# Antibody variants against isopentenyl-diphosphate delta-isomerase

Target, isopentenyl-diphosphate delta-isomerase: MEKVILVDERDNIVGTMEKLEAHKKGLLHRAFSILLFNSKGELLLQKRAASKYHSAGLWTNACCSHPLPEESMEHATRRKLLQEMGIDLQPEYAYKFIYKARLDNDLTEHELDHVFTAVFDGTPVINTDEVEAWKYIDIASLKQDIADNPDHYTFWFKLILDHPELALLPV

Starting antibody Fv: VH: QVQLVQSGAEVKKPGASVKVSCKASGYTSIRYWINWVRQAPGQGLEWMGEILFDSGDAYYDEKFQGRVTMTRDTSISTAYMELSRLRSDDTAVYYCARERYSKGKHENYWGQGTTVTVSS VL: DIQMTQSPSFLSASVGDRVTITCRASQSVLDFLAWYQQKPEKAPKRLIYKATSLDSGVPSRFSGSGSGTEFTLTISSLQPEDFATYYCQQTIYLLQTFGQGTKLEIK

Computed backbone of the complex, before any changes:
């Protein structure tokens, strides 16, 4: 069973736990989200596979996942981006923040989310066990589509896009 | 039908502790959150913290950290909130509220409230 | 901390009126916003969750709208039993902060 790294609010490791159990208990754990922009400034999105145990079938940033125990964020971001999207590059850290949201099925998403960015101009090769679809979209069109169809997008992606520190990024 | 019944009113002196109970009936699952919310006389609602009834894991507003402890006893379907080192401004009605989101249903039920008066 | 500011703080209206109460968040809470009604000496009762979803048993004259930082509770035709204080609450961060409340009195 996949384990996640439990942390306190200052990002100090306090233990590990099986991923689903951490979500059932609402425990704060390390996570990352990867934003990939092409040279035109469009954002690469993934549509989560129907088999995901929460937020299935929703659009989100290029990759979001968790480091394994004793895994660095650098290693985890490269590993999952390759695993899910077939993209081999090293994203760069941008900012982090905490959220806690109740989800259906007695789950709670309580994450210290580390946002990473990179430039990618290619075509992903999705792993259909994890990712159903992909697309590039410009930010203005994305924000309009979220306004018109908010239930088509993961809530953490919407938080990432609304976060004040995103506006400070050199993109 | 879910009902939350809280313990009776308490009068305490500054420096004492109070432990308020919240007993659930009419529900068989232990997979829910209990929130504790207080309301000082003439004031609004103030969220204090929450406990996952299944695991006993609790999270507190930092203003109460170190003075509040939330616990539960699954065998009698009862949650507890204990507030220590009481001050006169802890005088309030203390509510428990049960929350669960599962199978598309958002459940939210409140206890009747427990008045705690802190005076010398 | 997320600050939740309601307006107005006090409102007087007649039976049959359309009433609106607003809630402003200091930063985005998406649609993780609930509305509560509290009558004197009673526990709060949730009316709306997820900004727009009506709780079971709540009359259809109540509705919620908004997302992000601006939210509105509307009572389309005020009834005598709607005399109460109304609170918004955000539920996406650890501190599940309430607004300061809006007291609604019937003329």
């Amino acid at each position: 069973m996949e384990k996640v790294i439990l942390v306190d609010e200052r990002d100090n490791i306090v233990g590990t736990m099986e991923k689903l159990e951490a979500h059932k208990k609402g425990l704060l754990h390390r996570a990352f989200s990867i934003l990939l922009f092409n040279s035109k400034g469009e954002l690469l999105l993934q549509k989560r596979a129907a088999s995901k145990y929460h937020s299935a079938g929703l659009w989100t940033n290029a990759c979001c996942s968790h480091p394994l125990p004793e895994e660095s964020m650098e290693h985890a971001t490269r590993r999952k981006l390759l695993q899910e999207m077939g993209i081999d590059l090293q994203p760069e850290y941008a900012y982090k923040f905490i959220y806690k949201a109740r989800l259906d099925n007695d789950l709670t998403e309580h994450e210290l989310d580390h946002v990473f960015t990179a430039v990618f101009d290619g075509t992903p090769v999705i792993n259909t066990d994890e990712v159903e679809a992909w697309k590039y979209i410009d930010i203005a069109s994305l924000k309009q589509d979220i306004a018109d169809n908010p239930d088509h997008y993961t809530f953490w992606f919407k938080l990432i896009l609304d976060h004040p520190e995103l506006a400070l990024l050199p993109v | 039908q879910v009902q939350l019944v809280q313990s009776g009113a308490e009068v305490k002196k500054p420096g004492a502790s109070v432990k308020v109970s919240c007993k659930a009936s009419g529900y068989t699952s232990i997979r829910y959150w209990i929130n504790w919310v207080r309301q000082a006389p003439g004031q609004g609602l103030e969220w204090m913290g929450e406990i996952l009834f299944d695991s006993g894991d609790a999270y507190y507003d930092e203003k109460f950290q170190g003075r509040v402890t939330m616990t539960r006893d699954t065998s009698i379907s009862t949650a507890y909130m204990e507030l220590s080192r009481l001050r006169s401004d802890d005088t309030a009605v203390y509510y428990c509220a049960r929350e669960r989101y599962s199978k598309g249903k958002h459940e939210n039920y409140w206890g009747q409230g427990t008045t705690v008066t802190v005076s010398s | 901390d997320i600050q939740m500011t309601q307006s107005p703080s006090f409102l007087s209206a007649s039976v049959g009126d359309r009433v609106t109460i607003t809630c402003r968040a200091s930063q985005s809470v998406l649609d993780f916003l609930a509305w509560y009604q509290q009558k004197p000496e009673k526990a709060p009762k949730r009316l709306i969750y997820k900004a727009t979803s009506l709780d079971s048993g709540v009359p259809s004259r109540f509705s919620g709208s908004g997302s992000g930082t601006e939210f509105t509770l509307t009572i389309s035709s005020l009834q005598p039993e709607d005399f109460a204080t109304y609170y918004c609450q955000q539920t996406i961060y650890l501190l599940q902060t309430f607004g300061q409340g809006t007291k609604l009195e019937i003329k």

The site centres on a target strand carrying the positively charged K100 and R102, followed by an acidic turn at D104 and D106. The heavy chain also reaches target K25 and L27, while the light chain meets a helix bearing target F155, L159 and D162.

All structures and binding outcomes here are computed predictions, not measurements. Numbering is sequential along each chain. Each variant is made from and compared with the parent sequence, the best design so far.

## Variant 1

Light-chain Y93 grazes target I98, K100 and L159. What follows from swapping Y to V at position 93?

Result: Predicted affinity is far lower, and the parent stays. No reliable pose emerges, and the tyrosine's faint contacts do not explain so large a loss.

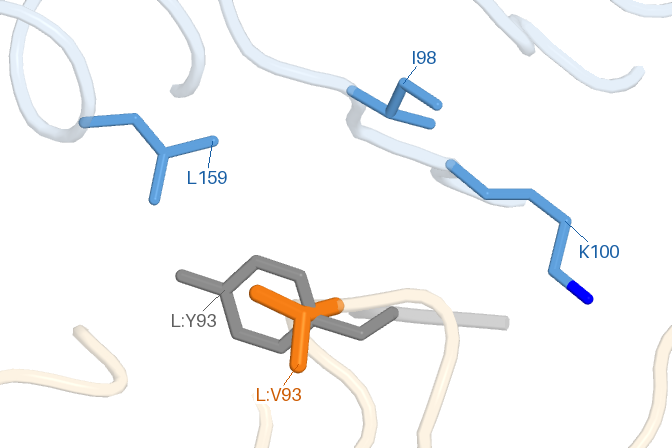
Light-chain Y to V at position 93, with the old side chain gray, the new one orange, and target I98, K100 and L159 blue. In every panel, a dashed line is a polar contact in that particular model; the discussion ignores those that don't recur across predictions.

## Variant 2

Heavy-chain Y101 lies against target L103 and D104 and shares a backbone hydrogen bond with D106. Light-chain T91 brushes target K100. How does heavy-chain Y to N at position 101 fare with light-chain T to Q at position 91?

Result: The pair ranks far worse and is dropped. The antibody cannot be placed with confidence. Losing aromatic packing may matter, but either swap could be responsible.

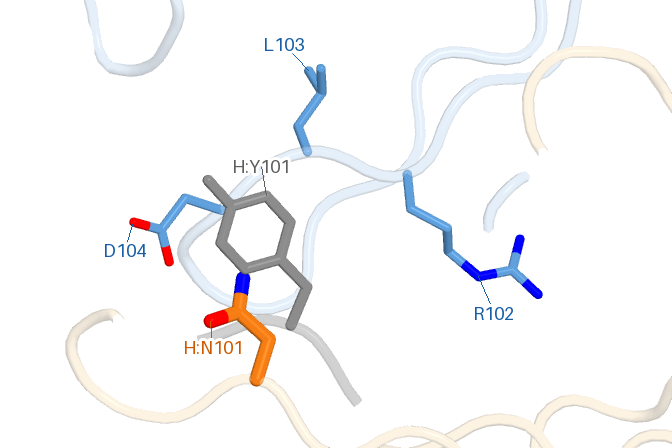
Heavy-chain Y to N at position 101, overlaid on the parent's pose, with target R102, L103 and D104.

## Variant 3

Heavy-chain R31 touches target D106, S55 touches target K25, and Y59 meets target H110 while hydrogen-bonding to the target G26 backbone. What if the heavy chain takes R to H at position 31, S to E at position 55 and Y to E at position 59?

Result: This variant outperforms the parent in silico and replaces it. The histidine still touches target D106, while heavy-chain E55 and E59 form salt bridges with target K25 and K100, respectively. Matching lysines with acids plausibly helps, though no swap is isolated.

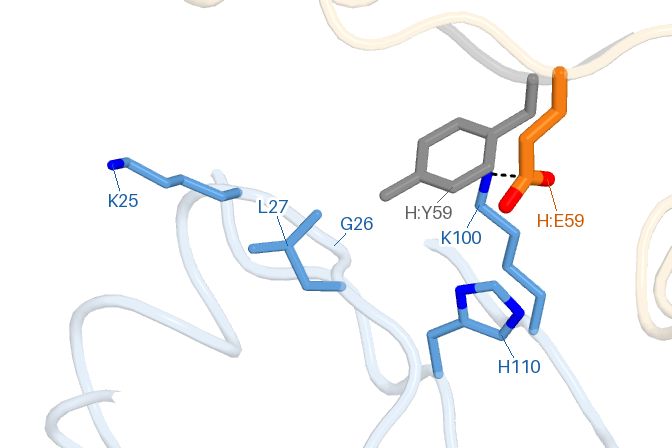
Heavy-chain Y to E at position 59, with target K25, G26, L27, K100 and H110.

## Variant 4

Light-chain L94 rests against target E9. What does L to Q at position 94 do?

Result: Predicted affinity is higher, and the swap carries forward. The glutamine hydrogen-bonds to target E9 and H110 and packs against both and I98, although light-chain F32 loses target F155. An amide probably suits these polar neighbours better than a hydrocarbon.

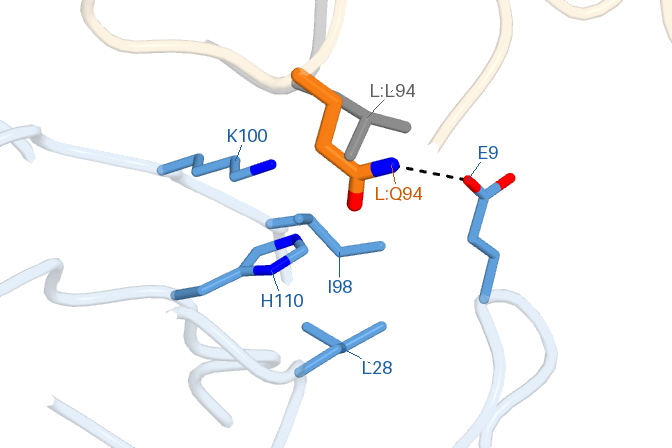
Light-chain L to Q at position 94, with target E9, L28, I98, K100 and H110.

## Variant 5

Heavy-chain R100 forms a salt bridge with target D106, and light-chain Q96 leans on target R102. What comes of heavy-chain R to K at position 100 plus light-chain Q to D at position 96?

Result: The variant ranks far worse, so the parent stands. The aspartate pairs with target R102, but the lysine finds no lasting partner. Heavy-chain H31 loses target D106, light-chain Q94 stops packing against target H110, and heavy-chain E55 nears the like-charged target E21. These costs may outweigh the new salt bridge.

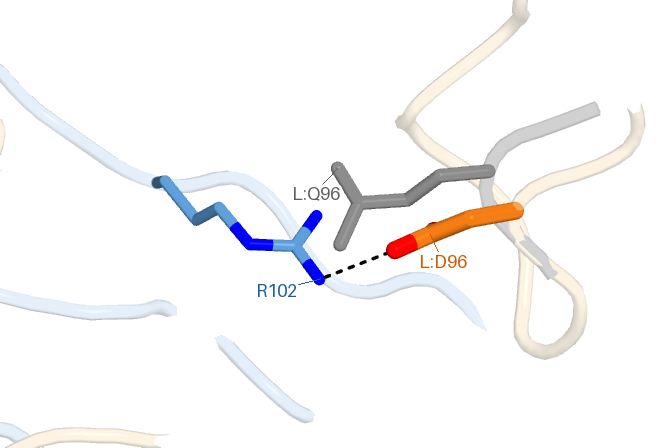
Light-chain Q to D at position 96, with target R102.

## Variant 6

Heavy-chain E59 pairs with target K100 and hydrogen-bonds to H110. Light-chain Q27 skims target P164, and light-chain F32 covers target A101. How does heavy-chain E to D at position 59 perform alongside light-chain Q to Y at position 27 and F to L at position 32?

Result: It underperforms heavily in silico, and none of the swaps is kept. The aspartate holds target K100 but loses H110, the tyrosine meets target P164, and the leucine contacts target F155 instead of A101. A shorter acid or a missing phenyl ring could be the cause.

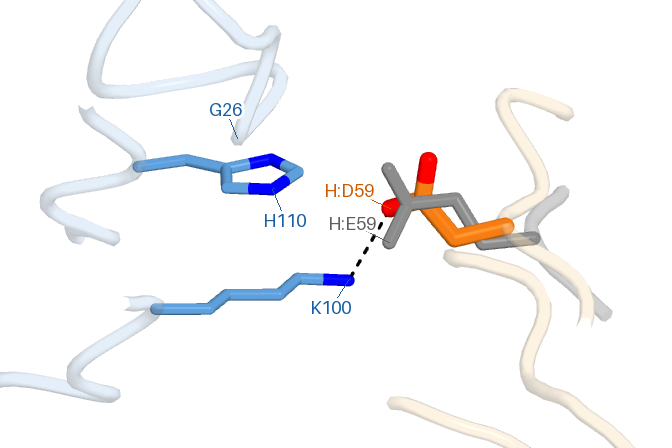
Heavy-chain E to D at position 59, with target G26, K100 and H110.

## Variant 7

Light-chain Q96 sits against target R102. What happens with Q to D at position 96 alone?

Result: Predicted affinity is lower, leaving the parent in place. A salt bridge to target R102 forms, but light-chain Q94 again loses its packing against target H110. The ion pair may not repay the cost of stripping water from a charge. Variant 5 falls further, suggesting that its heavy-chain lysine adds a penalty.

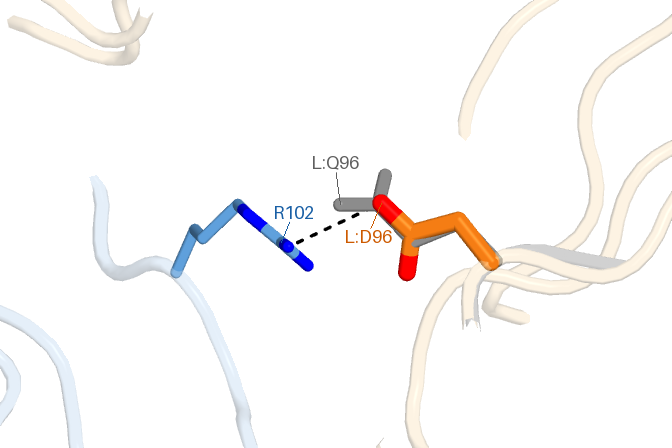
Light-chain Q to D at position 96, beside target R102.

## Variant 8

In the current parent sequence, light-chain Y93 packs against target Y99. How does Y to V at position 93 fare in this setting?

Result: It again ranks far worse and is discarded. Valine only grazes target I98 and K100. Heavy-chain E99 gains a salt bridge to target R102, but light-chain I92 loses target A101, and light-chain Q94 loses packing with target E9 and its hydrogen bond to H110. The large ring probably helps seat this loop.

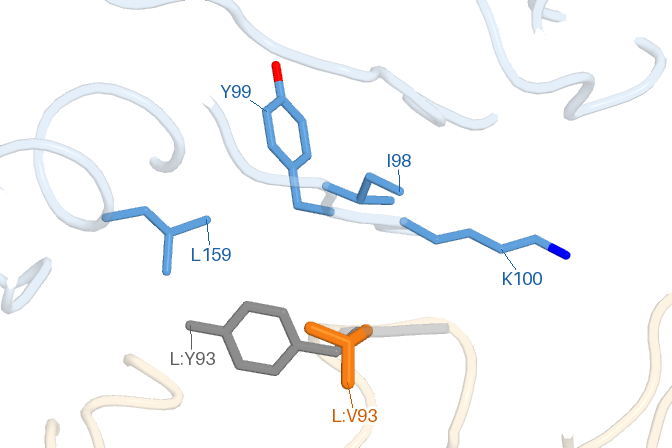
Light-chain Y to V at position 93, with target I98, Y99, K100 and L159.

## Variant 9

Heavy-chain E50 makes salt bridges with target K100 and R102. What is the effect of E to M at position 50?

Result: Predicted affinity is much lower, and the glutamate stays. No dependable pose is found. Uncharged methionine cannot balance these basic residues, so a central anchor is probably lost.

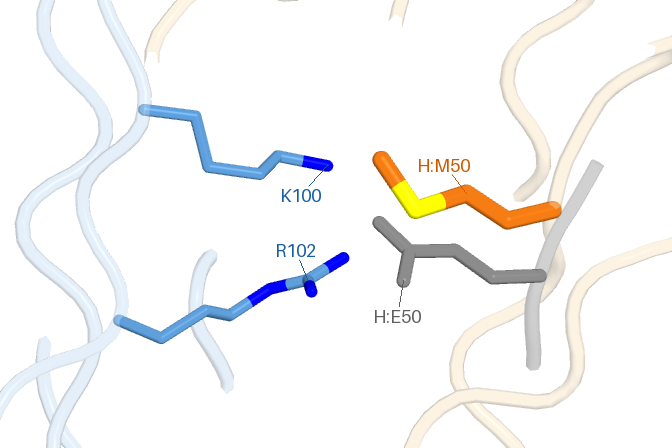
Heavy-chain E to M at position 50, with target K100 and R102.

## Variant 10

Heavy-chain E59 has a salt bridge to target K100 and a hydrogen bond to H110. Where does E to R at position 59 rank?

Result: Far worse than the parent, which is retained. Arginine pairs with target E9 and touches H110, but brings positive charge close to target K100. Heavy-chain Y101 and K103 gain contacts around target D104, while light-chain Q94 loses packing against target H110. Repulsion from the lysine likely outweighs the gains.

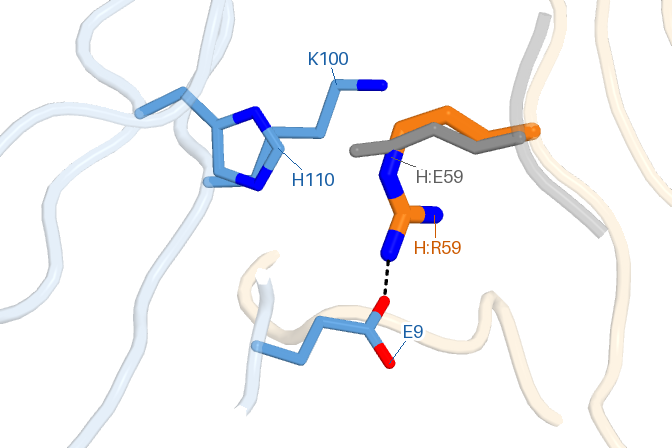
Heavy-chain E to R at position 59, with target E9, K100 and H110.

## Variant 11

Heavy-chain E55 packs against target K25 and forms a salt bridge with it, while light-chain L95 has no consistent target contact. What about heavy-chain E to S at position 55 with light-chain L to Y at position 95?

Result: The combination ranks better and becomes the parent sequence. Serine still touches target K25, and tyrosine hydrogen-bonds to target E9. Heavy-chain E99 pairs with target R102 and light-chain Q27 meets target P164, though light-chain Q94 loses packing against target H110. The tyrosine's hydroxyl plausibly helps, but the swaps are not tested separately.

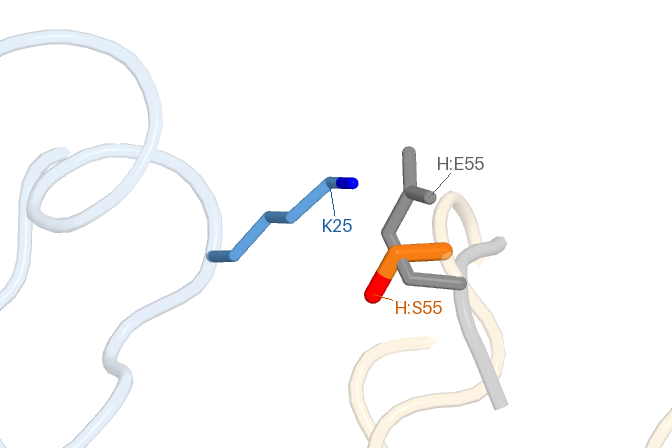
Heavy-chain E to S at position 55, with target K25.

## Variant 12

Heavy-chain S55 touches target K25, E99 pairs with target R102, and Y101 lies against that arginine while bonding backbone to backbone with target D106. What follows from heavy-chain S to Y at position 55, E to W at position 99 and Y to K at position 101?

Result: The variant underperforms by a wide margin in silico and is set aside. The new tyrosine reaches target K24 and K25, but tryptophan makes no stable contact and lysine only skims the stretch from target R102 to D106. Removing an acid and adding a base near target R102 is probably unfavorable.

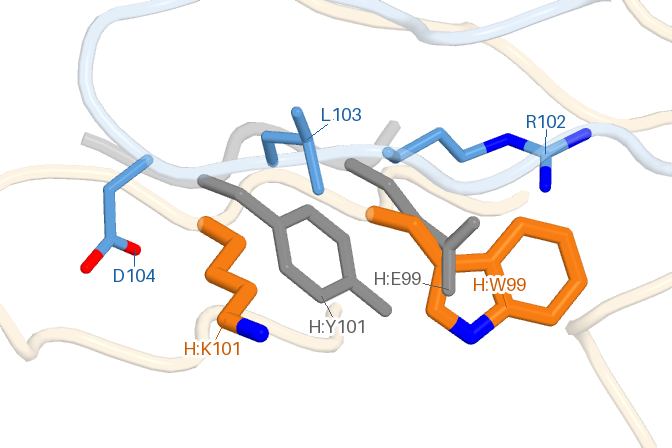
Heavy-chain Y to K at position 101 and E to W at position 99, with target R102, L103 and D104.

## Variant 13

Heavy-chain D57 touches target L27, heavy-chain Y101 holds target R102 and D106, and light-chain Q94 hydrogen-bonds to target E9 and H110. How do heavy-chain D to A at position 57 and Y to N at position 101 combine with light-chain Q to L at position 94?

Result: Predicted affinity is far lower, and the parent is unchanged. Alanine and asparagine make only glancing contacts, while leucine meets target E9 and I98 without hydrogen bonds. Variant 4 suggests that the leucine accounts for some of the loss.

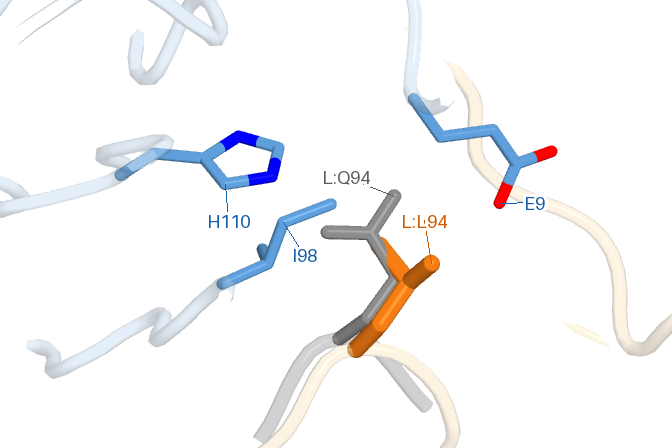
Light-chain Q to L at position 94, with target E9, I98 and H110.

## Variant 14

Heavy-chain W33 lies against target K100 and R102, and heavy-chain L52 against target K25. What happens with W to E at position 33 and L to Q at position 52?

Result: The pair ranks far worse and is not kept. Glutamate forms salt bridges with target K100 and R102, but glutamine hardly reaches target K25, and heavy-chain E99 loses target R102. Another acid may simply compete with those already present, at the expense of nonpolar packing.

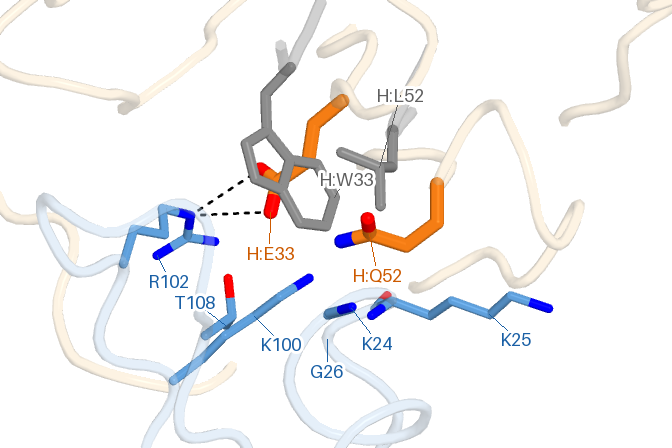
Heavy-chain W to E at position 33 and L to Q at position 52, with target K24, K25, K100, R102 and T108.

## What the target wants from a binder

Variant 11 is the best overall, with far higher predicted affinity than the start and a confidently modelled interface. It carries heavy-chain H31 and E59 and light-chain Q94 and Y95.

Final sequence: VH: QVQLVQSGAEVKKPGASVKVSCKASGYTSIHYWINWVRQAPGQGLEWMGEILFDSGDAEYDEKFQGRVTMTRDTSISTAYMELSRLRSDDTAVYYCARERYSKGKHENYWGQGTTVTVSS VL: DIQMTQSPSFLSASVGDRVTITCRASQSVLDFLAWYQQKPEKAPKRLIYKATSLDSGVPSRFSGSGSGTEFTLTISSLQPEDFATYYCQQTIYQYQTFGQGTKLEIK

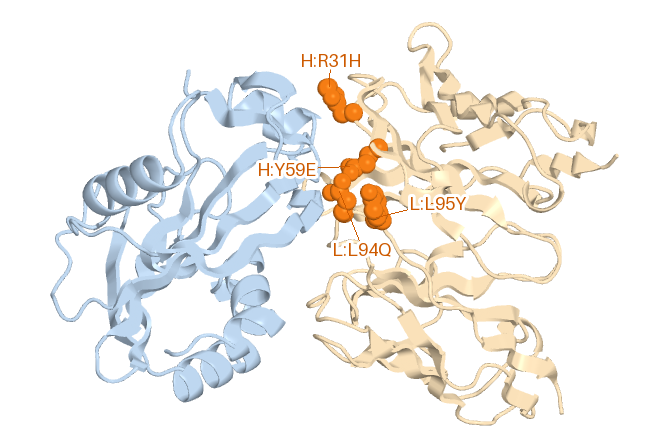
The final complex, with the target pale blue, the antibody pale orange and side chains that differ from the start as orange spheres.

Around target K100 and R102, the predictions favor glutamates at heavy-chain positions 50 and 59. Evidence from combined swaps also supports heavy-chain E99, aromatic rings at heavy-chain 33 and 101, and arginine at heavy-chain 100 facing target D106.

On the light chain, they favor a large ring at position 93 and neutral hydrogen-bonding side chains toward target E9: glutamine at 94, which also reaches target H110, and probably tyrosine at 95. Light-chain L30 and I92, never varied, supply nonpolar contact with target L159.

The predictions argue against positive charge beside target K100, aspartate at light-chain 96, and shrinking the aromatics at heavy-chain 33 and 101 or light-chain 93. A new salt bridge alone does not ensure higher predicted affinity.